User: A lysine flanked by two leucines stands out at this site, in the positively charged N-terminal stretch of a polymer-forming cytoskeletal protein from Gammaproteobacteria. The binder is an antibody Fv.

The target sequence is MAKVKKLKLPPIATVVGADTEINGDVSFSSGMHVDGIVRGNVTGLPDTSSTLVISQGGRVEGDVKVENLVLDGAIIGDVFACNRVELAAGAKVSGTVHYALLEMAMGAQVNGQLVHNDDISQKCSRADNEGDSPDSA

The starting design is VH: QITLKESGPTLVKPTQTLTLTCTFSGFSLTDEVGPTSWIRQPPGKALEWLASIYIGIVRPNNPSLKSRLTVTKDTSKNQVVLTMTNMDPVDTATYYCARDQYGDGGYEPGGVWGQGTLVTVSS VL: DIQMTQSPSSLSTSVGDRVTITCRASQGIDNDLAWYQQKPGKAPKLLIYAASNLQSGVASRFSGSGSGTDFTFTISSLQPEDVATYFCQQDYTYQETFGQGTKLEIK

Computed backbone of the complex, before any changes:
């Protein structure tokens, strides 16, 4: 059986510090660390290996759309991770987690659903569909 | 400048538990942005990756080591700790901690190493 | 585990010579390969990561190439301070592995 490639951390472009609170949606490329609070949706830009890392003190209140998620803190909302989700022992998600690959440590909590979907991985590979938001309403 | 230093006993008897501490200077683990690893090298032999820890996730090298290893992080003491149970003479080695680092060209796996500490397991 | 096989196991050559060390992986590892230098009694020092990228502060006489399964490490002109053991390492999987090493000596 071929060995699975590990999650390679991309360069960190953004850090939300422990004393920082953002009210609003965030779009980012490459790596983003959250040690503080984001009240809004967090979206990784297409084809940037977007990787959201939320430390034990970090929290996102909103939906998360990324290629990769590494969580030791909290998400209140739904997760759409096109490639990989890694939930550490302190992780707490209140909502649905959509993933292609999942690793979950003992103690991690998902108060909602875990939904495996190979199609979500293909969407990340074809990120053009995410780049043309059809918000015409 | 980030530095790492391993500390712990240099002599352990068979069946005992080894505890090694990796202490960081010039960097706070509250700002951790990369994994920290434990590696060992038996005298005259190849390096062996033991385990890594990042954001509370521990990755042991193989299943047989998983049952013997505990790796924890204490951000208040700026330390990463390896505990290895049921030590045997074949575990005699120099033990290193190492971490990934960003350099001029970006992310660098295994870029900063401690000096190492020799642990001898004998009766 | 992914096996890393280095060749040769040891090498003795002269100052100024070109040195070539190879590393073969038992499966494809993309470019997830590093080269380390280790002098006696010292910790390993990372020289090259991602198969071909020089670590900051590393002399330009060191280079790496390859992808997939076959990788090469080169010292273009051997210097006296290059006497060491050299290791390759894959970081493609979480079960990271090292080659057995190549001991480099000067005649």
């Amino acid at each position: 059986m071929a060995k699975v490639k590990k999650l390679k951390l991309p360069p960190i472009a953004t850090v939300v510090g422990a004393d920082t609170e953002i009210n609003g949606d965030v779009s980012f490329s490459s790596g983003m660390h959250v040690d503080g609070i984001v009240r809004g949706n967090v979206t990784g830009l297409p084809d940037t290996s977007s990787t959201l890392v939320i430390s034990q003190g970090g929290r996102v209140e909103g939906d998360v759309k990324v290629e990769n998620l590494v969580l030791d803190g909290a998400i209140i909302g739904d997760v759409f991770a096109c490639n990989r989700v890694e939930l550490a022992a302190g992780a707490k998600v209140s909502g649905t987690v959509h993933y292609a690959l999942l690793e979950m440590a003992m103690g991690a909590q998902v108060n909602g659903q875990l939904v495996h979907n190979d199609d979500i991985s293909q969407k990340c590979s074809r990120a053009d569909n995410e780049g043309d938001s059809p918000d015409s309403a | 400048q980030i530095t790492l230093k391993e500390s712990g006993p240099t002599l352990v008897k068979p069946t005992q538990t080894l505890t090694l501490t990796c202490t960081f200077s010039g960097f706070s683990l509250t700002d951790e942005v990369g994994p920290t690893s434990w590696i060992r090298q038996p005298p005259g032999k190849a390096l062996e990756w033991l385990a890594s820890i990042y954001i509370g996730i521990v990755r042991p090298n193989n299943p047989s080591l998983k049952s013997r290893l505990t790796v924890t992080k204490d951000t208040s003491k700026n330390q990463v700790v390896l505990t290895m149970t049921n030590m045997d003479p074949v575990d005699t080695a120099t033990y290193y901690c190492a971490r990934d680092q960003y350099g001029d060209g970006g992310y660098e796996p295994g870029g900063v190493w401690g000096q190492g500490t020799l642990v001898t397991v004998s009766s | 585990d992914i096996q890393m096989t280095q060749s040769p196991s040891s090498l003795s050559t002269s100052v100024g010579d070109r040195v070539t060390i190879t590393c073969r992986a038992s499966q494809g590892i993309d470019n997830d390969l590093a080269w380390y230098q280790q002098k006696p009694g010292k910790a390993p020092k990372l020289l090259i990561y991602a198969a071909s990228n020089l670590q900051s502060g590393v002399a330009s006489r060191f280079s790496g190439s390859g992808s997939g399964t076959d990788f090469t490490f080169t010292i273009s002109s051997l210097q006296p301070e290059d006497v060491a053991t050299y290791f390759c390492q894959q970081d493609y999987t979480y079960q990271e592995t090292f080659g057995q090493g190549t001991k480099l000596e000067i005649k």

How do the two meet?

Reply: That lysine is target K8, with residues numbered sequentially along each chain rather than by an antibody scheme. VL D30, D32, D91 and E96 form salt bridges with the cluster of target K5, K6 and K8. VH covers a more hydrophobic area, including target L9, I12, V53 and V70, while VH R59 pairs with target E86 and E103. All structures and effects on binding described here come from a structure prediction model, not from laboratory measurements.

User: With that design as the baseline, what does VH I55S with VL D32W and E96W do?

Reply: This mutant is expected to reduce affinity greatly. In the baseline, VH I55 in CDR-H2 rests against target V53, V70 and D72, VL D32 in CDR-L1 pairs with target K5 and K8, and VL E96 in CDR-L3 pairs with target K6. The mutant cannot be placed reliably, so its contacts are unknown. Losing both hydrophobic bulk and complementary charge is a plausible cause, but no single mutation can be blamed. The baseline stays.

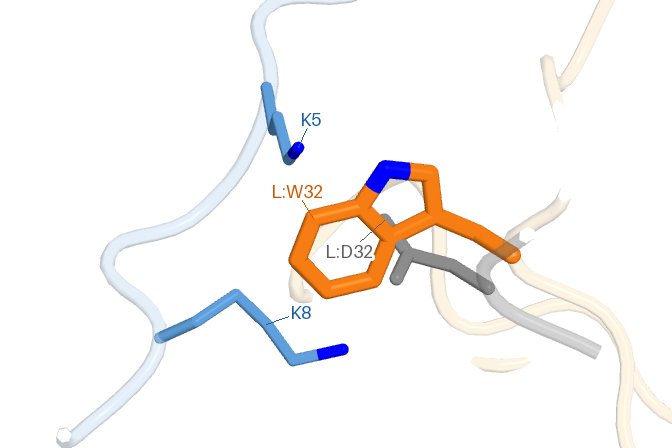
VL D32W is overlaid on the baseline pose near target K5 and K8, with the old side chain gray, the new one orange and target residues blue. Only one of the repeated predictions is pictured each time, with dashes for its possible hydrogen bonds; only those that persist from model to model count as bonds in the text.

User: What about VH I57V?

Reply: Predicted affinity is essentially unchanged, and the mutation is not kept. Isoleucine at this CDR-H2 position sits against target A88, whereas the shorter valine only grazes target V70 and A88. The extra methyl group seems to contribute little.

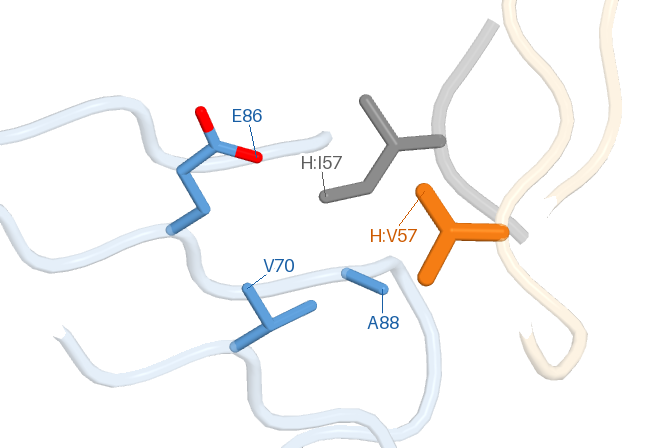
VH I57V is shown with target V70, E86 and A88.

User: And VH Y54M, in the same loop?

Reply: It is expected to enhance affinity and becomes the baseline. Tyrosine and methionine both lie against target L9, and elsewhere VL Q27 loses its hydrogen bond to the backbone of target K3. The contacts do not explain the gain, though a flexible methionine may fit around the leucine better than a rigid ring.

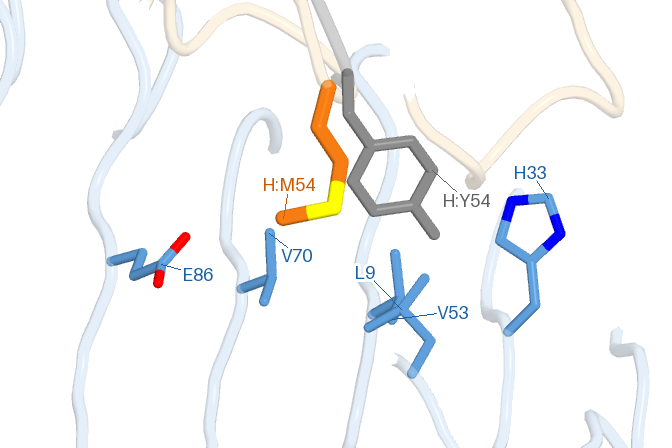
VH Y54M is shown among target L9, H33, V53, V70 and E86.

User: How does VL Q95E fare?

Reply: No real change in affinity is expected, so glutamine stays. In CDR-L3 it brushes target K3 and V4, while glutamate brushes only K3 and forms no salt bridge. VL Q27 regains its hydrogen bond to the target K3 backbone, but VH Y102 loses its bond to the target P10 backbone. Merely placing an acid near a lysine appears insufficient.

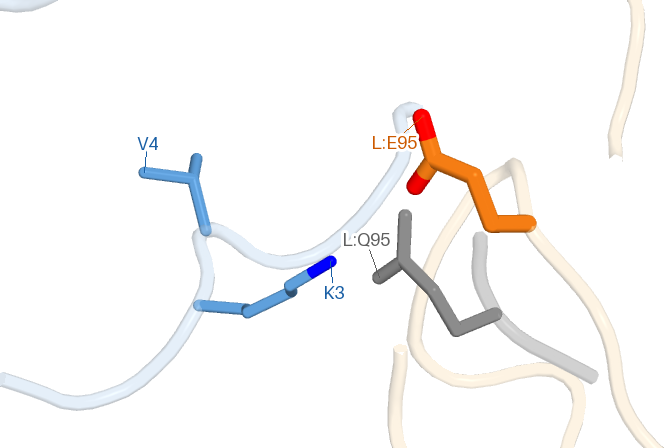
VL Q95E appears beside target K3 and V4.

User: What happens with VL D32K?

Reply: A large reduction in affinity is expected, and the baseline holds. The aspartate forms a salt bridge with target K8, whereas the mutant has no dependable modelled position. Reversing the charge probably replaces attraction with repulsion along this lysine-rich stretch.

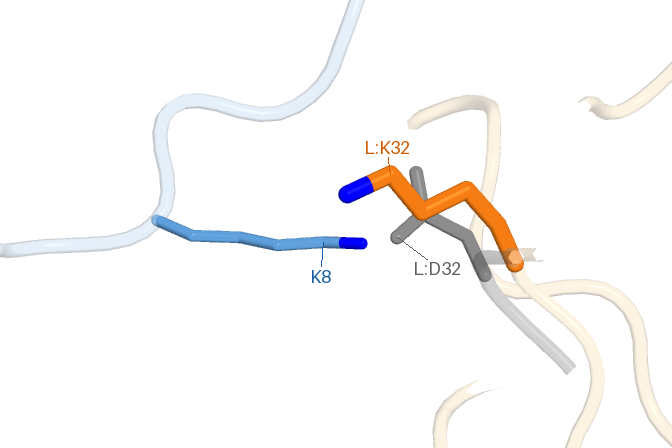
VL D32K is overlaid on the baseline pose beside target K8.

User: And nearby, VL D30Y?

Reply: This mutation is expected to reduce affinity sharply and is dropped. VL D30 in CDR-L1 pairs with target K5, and with tyrosine the arrangement of the complex becomes uncertain. Either the lost charge or the bulky ring could be responsible.

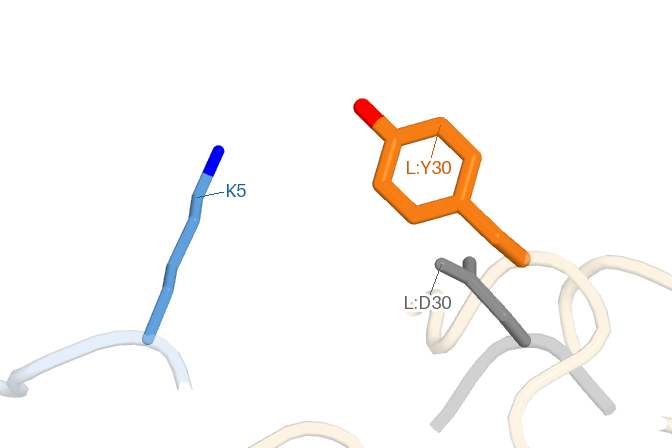
VL D30Y is shown next to target K5.

User: What if VH R59S is combined with VL D30E and D32F?

Reply: Together they are expected to reduce affinity greatly, so none is retained. In the baseline, VH R59 in CDR-H2 bridges to target E86 and E103, while VL D30 and D32 bridge to target K5 and K8 respectively. No trustworthy pose emerges for the mutant. Glutamate preserves a charge, but serine and phenylalanine cannot form salt bridges, which probably weakens both charged regions. Their separate costs are unknown.

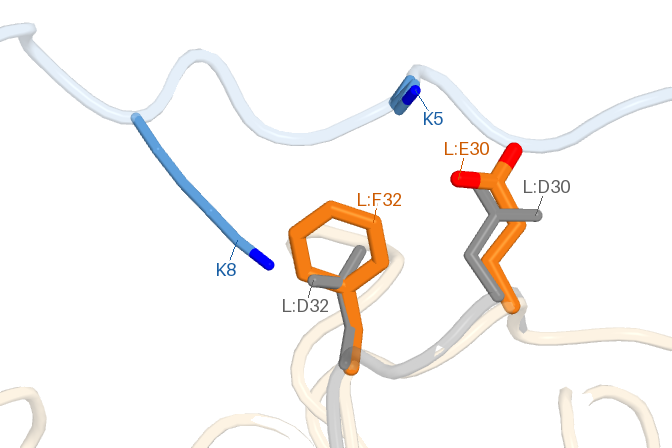
VL D32F and D30E are overlaid on the baseline pose with target K5 and K8.

User: How about VH T30N and M54E with VL D32Q?

Reply: Predicted affinity falls steeply, leaving the baseline in place. VH T30 in CDR-H1 only skims target H33 and D35, VH M54 lies against target L9, and VL D32 pairs with target K8. The mutant's contacts are too uncertain to describe. An acid facing a leucine and a neutral amide facing a lysine could both contribute, though neither is isolated here.

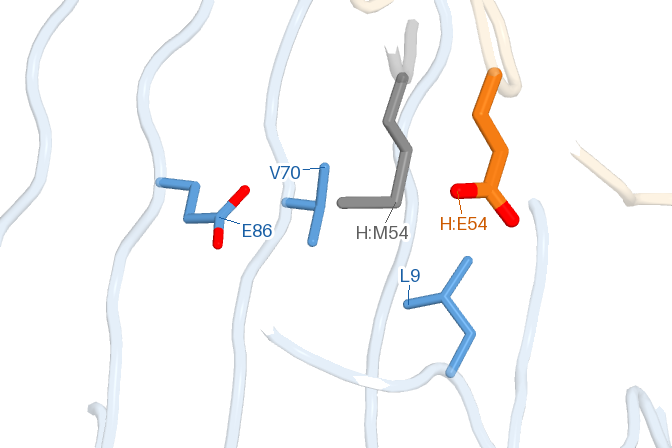
VH M54E is shown with target L9, V70 and E86.

User: What does VL Y94M do?

Reply: It is expected to reduce affinity and is not kept. This CDR-L3 tyrosine lies along target V4, K5, K6 and L7. It hydrogen-bonds to target R84 and E86, to the L7 backbone and, through its own backbone, to that of V4. Methionine keeps only the packing against target K6, and the binder shifts.

New contacts form with target A2, K3 and the L7 backbone, but VH V33 leaves target H33, and the salt bridges from VH R59 to target E103 and VH D100 to target K6 disappear. The ring and its hydroxyl seem to hold the target's N-terminal stretch and strands in register with the binder.

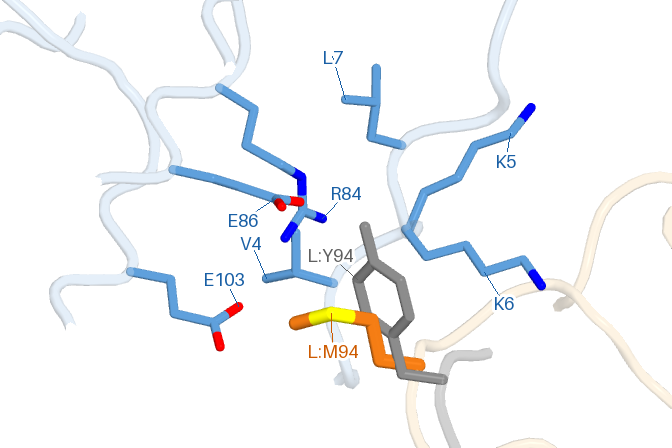
VL Y94M is shown with target V4 through L7, R84, E86 and E103.

User: And VL Y94E?

Reply: Reduced affinity is expected here too, so tyrosine remains. Glutamate still contacts target K6 and forms a salt bridge with target R84, but it sits close to the like charges of target E86 and E103. VL I2 and Q27 gain contacts at the target's N-terminus, while VH D100 loses its bridge to target K6. Both replacements give up the tyrosine's broad network, which is probably their shared cost.

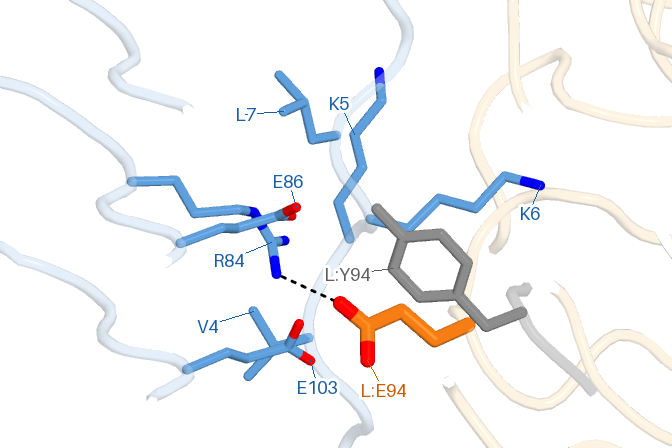
VL Y94E is shown with target V4 through L7, R84, E86 and E103.

User: What comes of VH E32M, I55V and E108Q together?

Reply: The combination is expected to enhance affinity, and all three enter the baseline. VH V55 keeps the packing against target V53 and V70 but no longer reaches target D72. VH positions 32 in CDR-H1 and 108 in CDR-H3 have no consistent target contact before or after. Elsewhere, VH T30 settles against target I12, VH Y102 loses hydrogen bonds to the backbone of target L9 and P10, and VL D30 loses its bridge to target K5.

These contacts do not readily explain the gain, and no mutation can take sole credit. They do suggest that the K5 bridge is dispensable, so its loss alone may not account for VL D30Y.

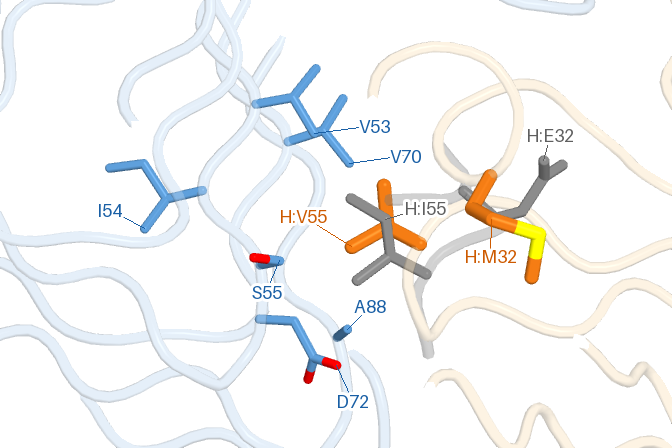
VH I55V and E32M are shown with target V53, I54, S55, V70, D72 and A88.

User: How does VL T93V compare?

Reply: Affinity is expected to stay about level, and threonine is retained. In CDR-L3 it lightly touches target V4, K5 and K6, whereas the similarly sized, nonpolar valine packs against target K3 and V4. Closer contact here apparently adds little.

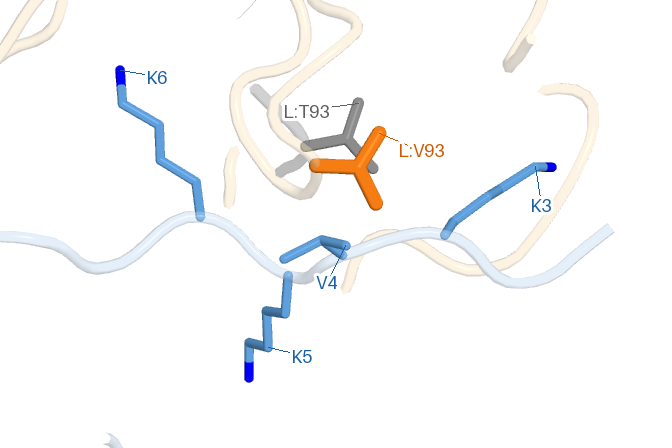
VL T93V appears alongside target K3, V4, K5 and K6.

User: What about VH M54R and Y107G with VL D32S?

Reply: This mutant is expected to reduce affinity severely and is set aside. VH R54 keeps the contact with target L9, adding a hydrogen bond to the target L7 backbone and a salt bridge with target E86. However, glycine in CDR-H3 removes the packing of VH Y107 against target K6 and K8, and VL S32 offers target K8 a hydrogen bond in place of a salt bridge. VH Y102 also trades packing on target P10 for L9. A looser hold on the lysines may outweigh the new bonds, though the arginine could carry its own cost.

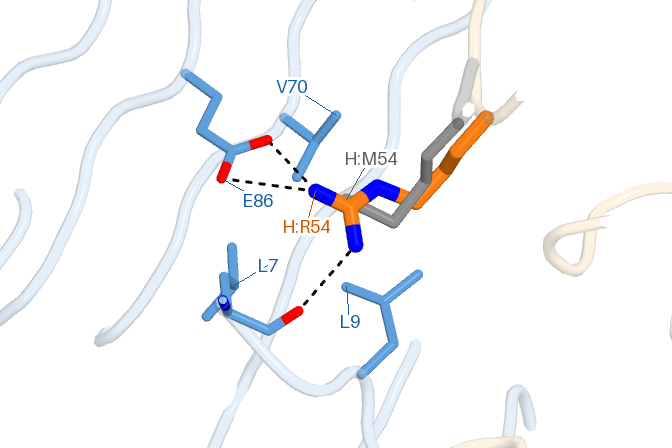
VH M54R is shown with target L7, L9, V70 and E86.

User: And VH G34L?

Reply: Enhanced affinity is expected, making this mutant the baseline. Glycine in CDR-H1 scarcely reaches target L9, whereas leucine packs against it, and neighbouring VH V33 now does too. The added side chain probably fills space around this hydrophobic residue.

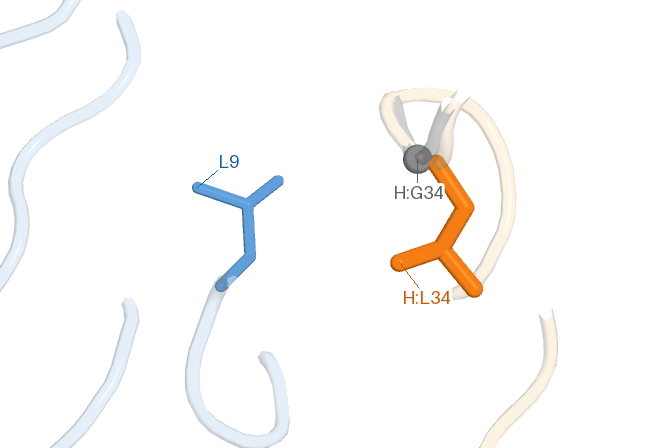
VH G34L is shown beside target L9.

User: Which design is best overall?

Reply: It is the one carrying VH E32M, G34L, Y54M, I55V and E108Q with VL unchanged. This set is expected to enhance affinity greatly over the start, and the interface is modelled with confidence.

Its sequence is VH: QITLKESGPTLVKPTQTLTLTCTFSGFSLTDMVLPTSWIRQPPGKALEWLASIMVGIVRPNNPSLKSRLTVTKDTSKNQVVLTMTNMDPVDTATYYCARDQYGDGGYQPGGVWGQGTLVTVSS VL: DIQMTQSPSSLSTSVGDRVTITCRASQGIDNDLAWYQQKPGKAPKLLIYAASNLQSGVASRFSGSGSGTDFTFTISSLQPEDVATYFCQQDYTYQETFGQGTKLEIK

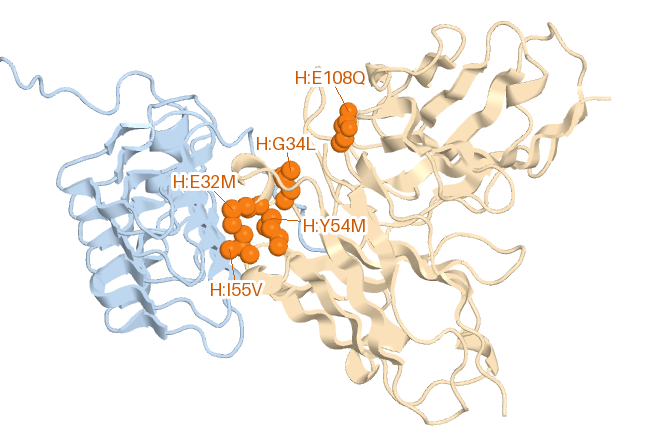
The whole final complex shows the target in pale blue, the binder in pale orange and the side chains that differ from the start as orange spheres.

User: So what does this target want from a binder?

Reply: The predictions favor aliphatic side chains around target L9, supplied by VH V33, L34 and M54, with VH V55 against target V53 and V70. They favor acids facing the lysines, VL D32 and D91 at target K8 and VL E96 and VH D100 at target K6, while VH R59 complements target E86 and E103. Tyrosines line the N-terminal stretch: VL Y94 along target V4 through L7, VH Y107 against K6 and K8, and VH Y102 along L9 through P11. Single mutations give the clearest support for VH L34 and M54 and for VL D32 and Y94.

The predictions argue against a positive charge at VL 32, a bulky ring at VL 30, replacing VL Y94, and stripping several charged or packing contacts at once. Every mutant lacking VL D32 has far lower predicted affinity, whereas small changes at VH 57, VL 93 and VL 95 make little difference.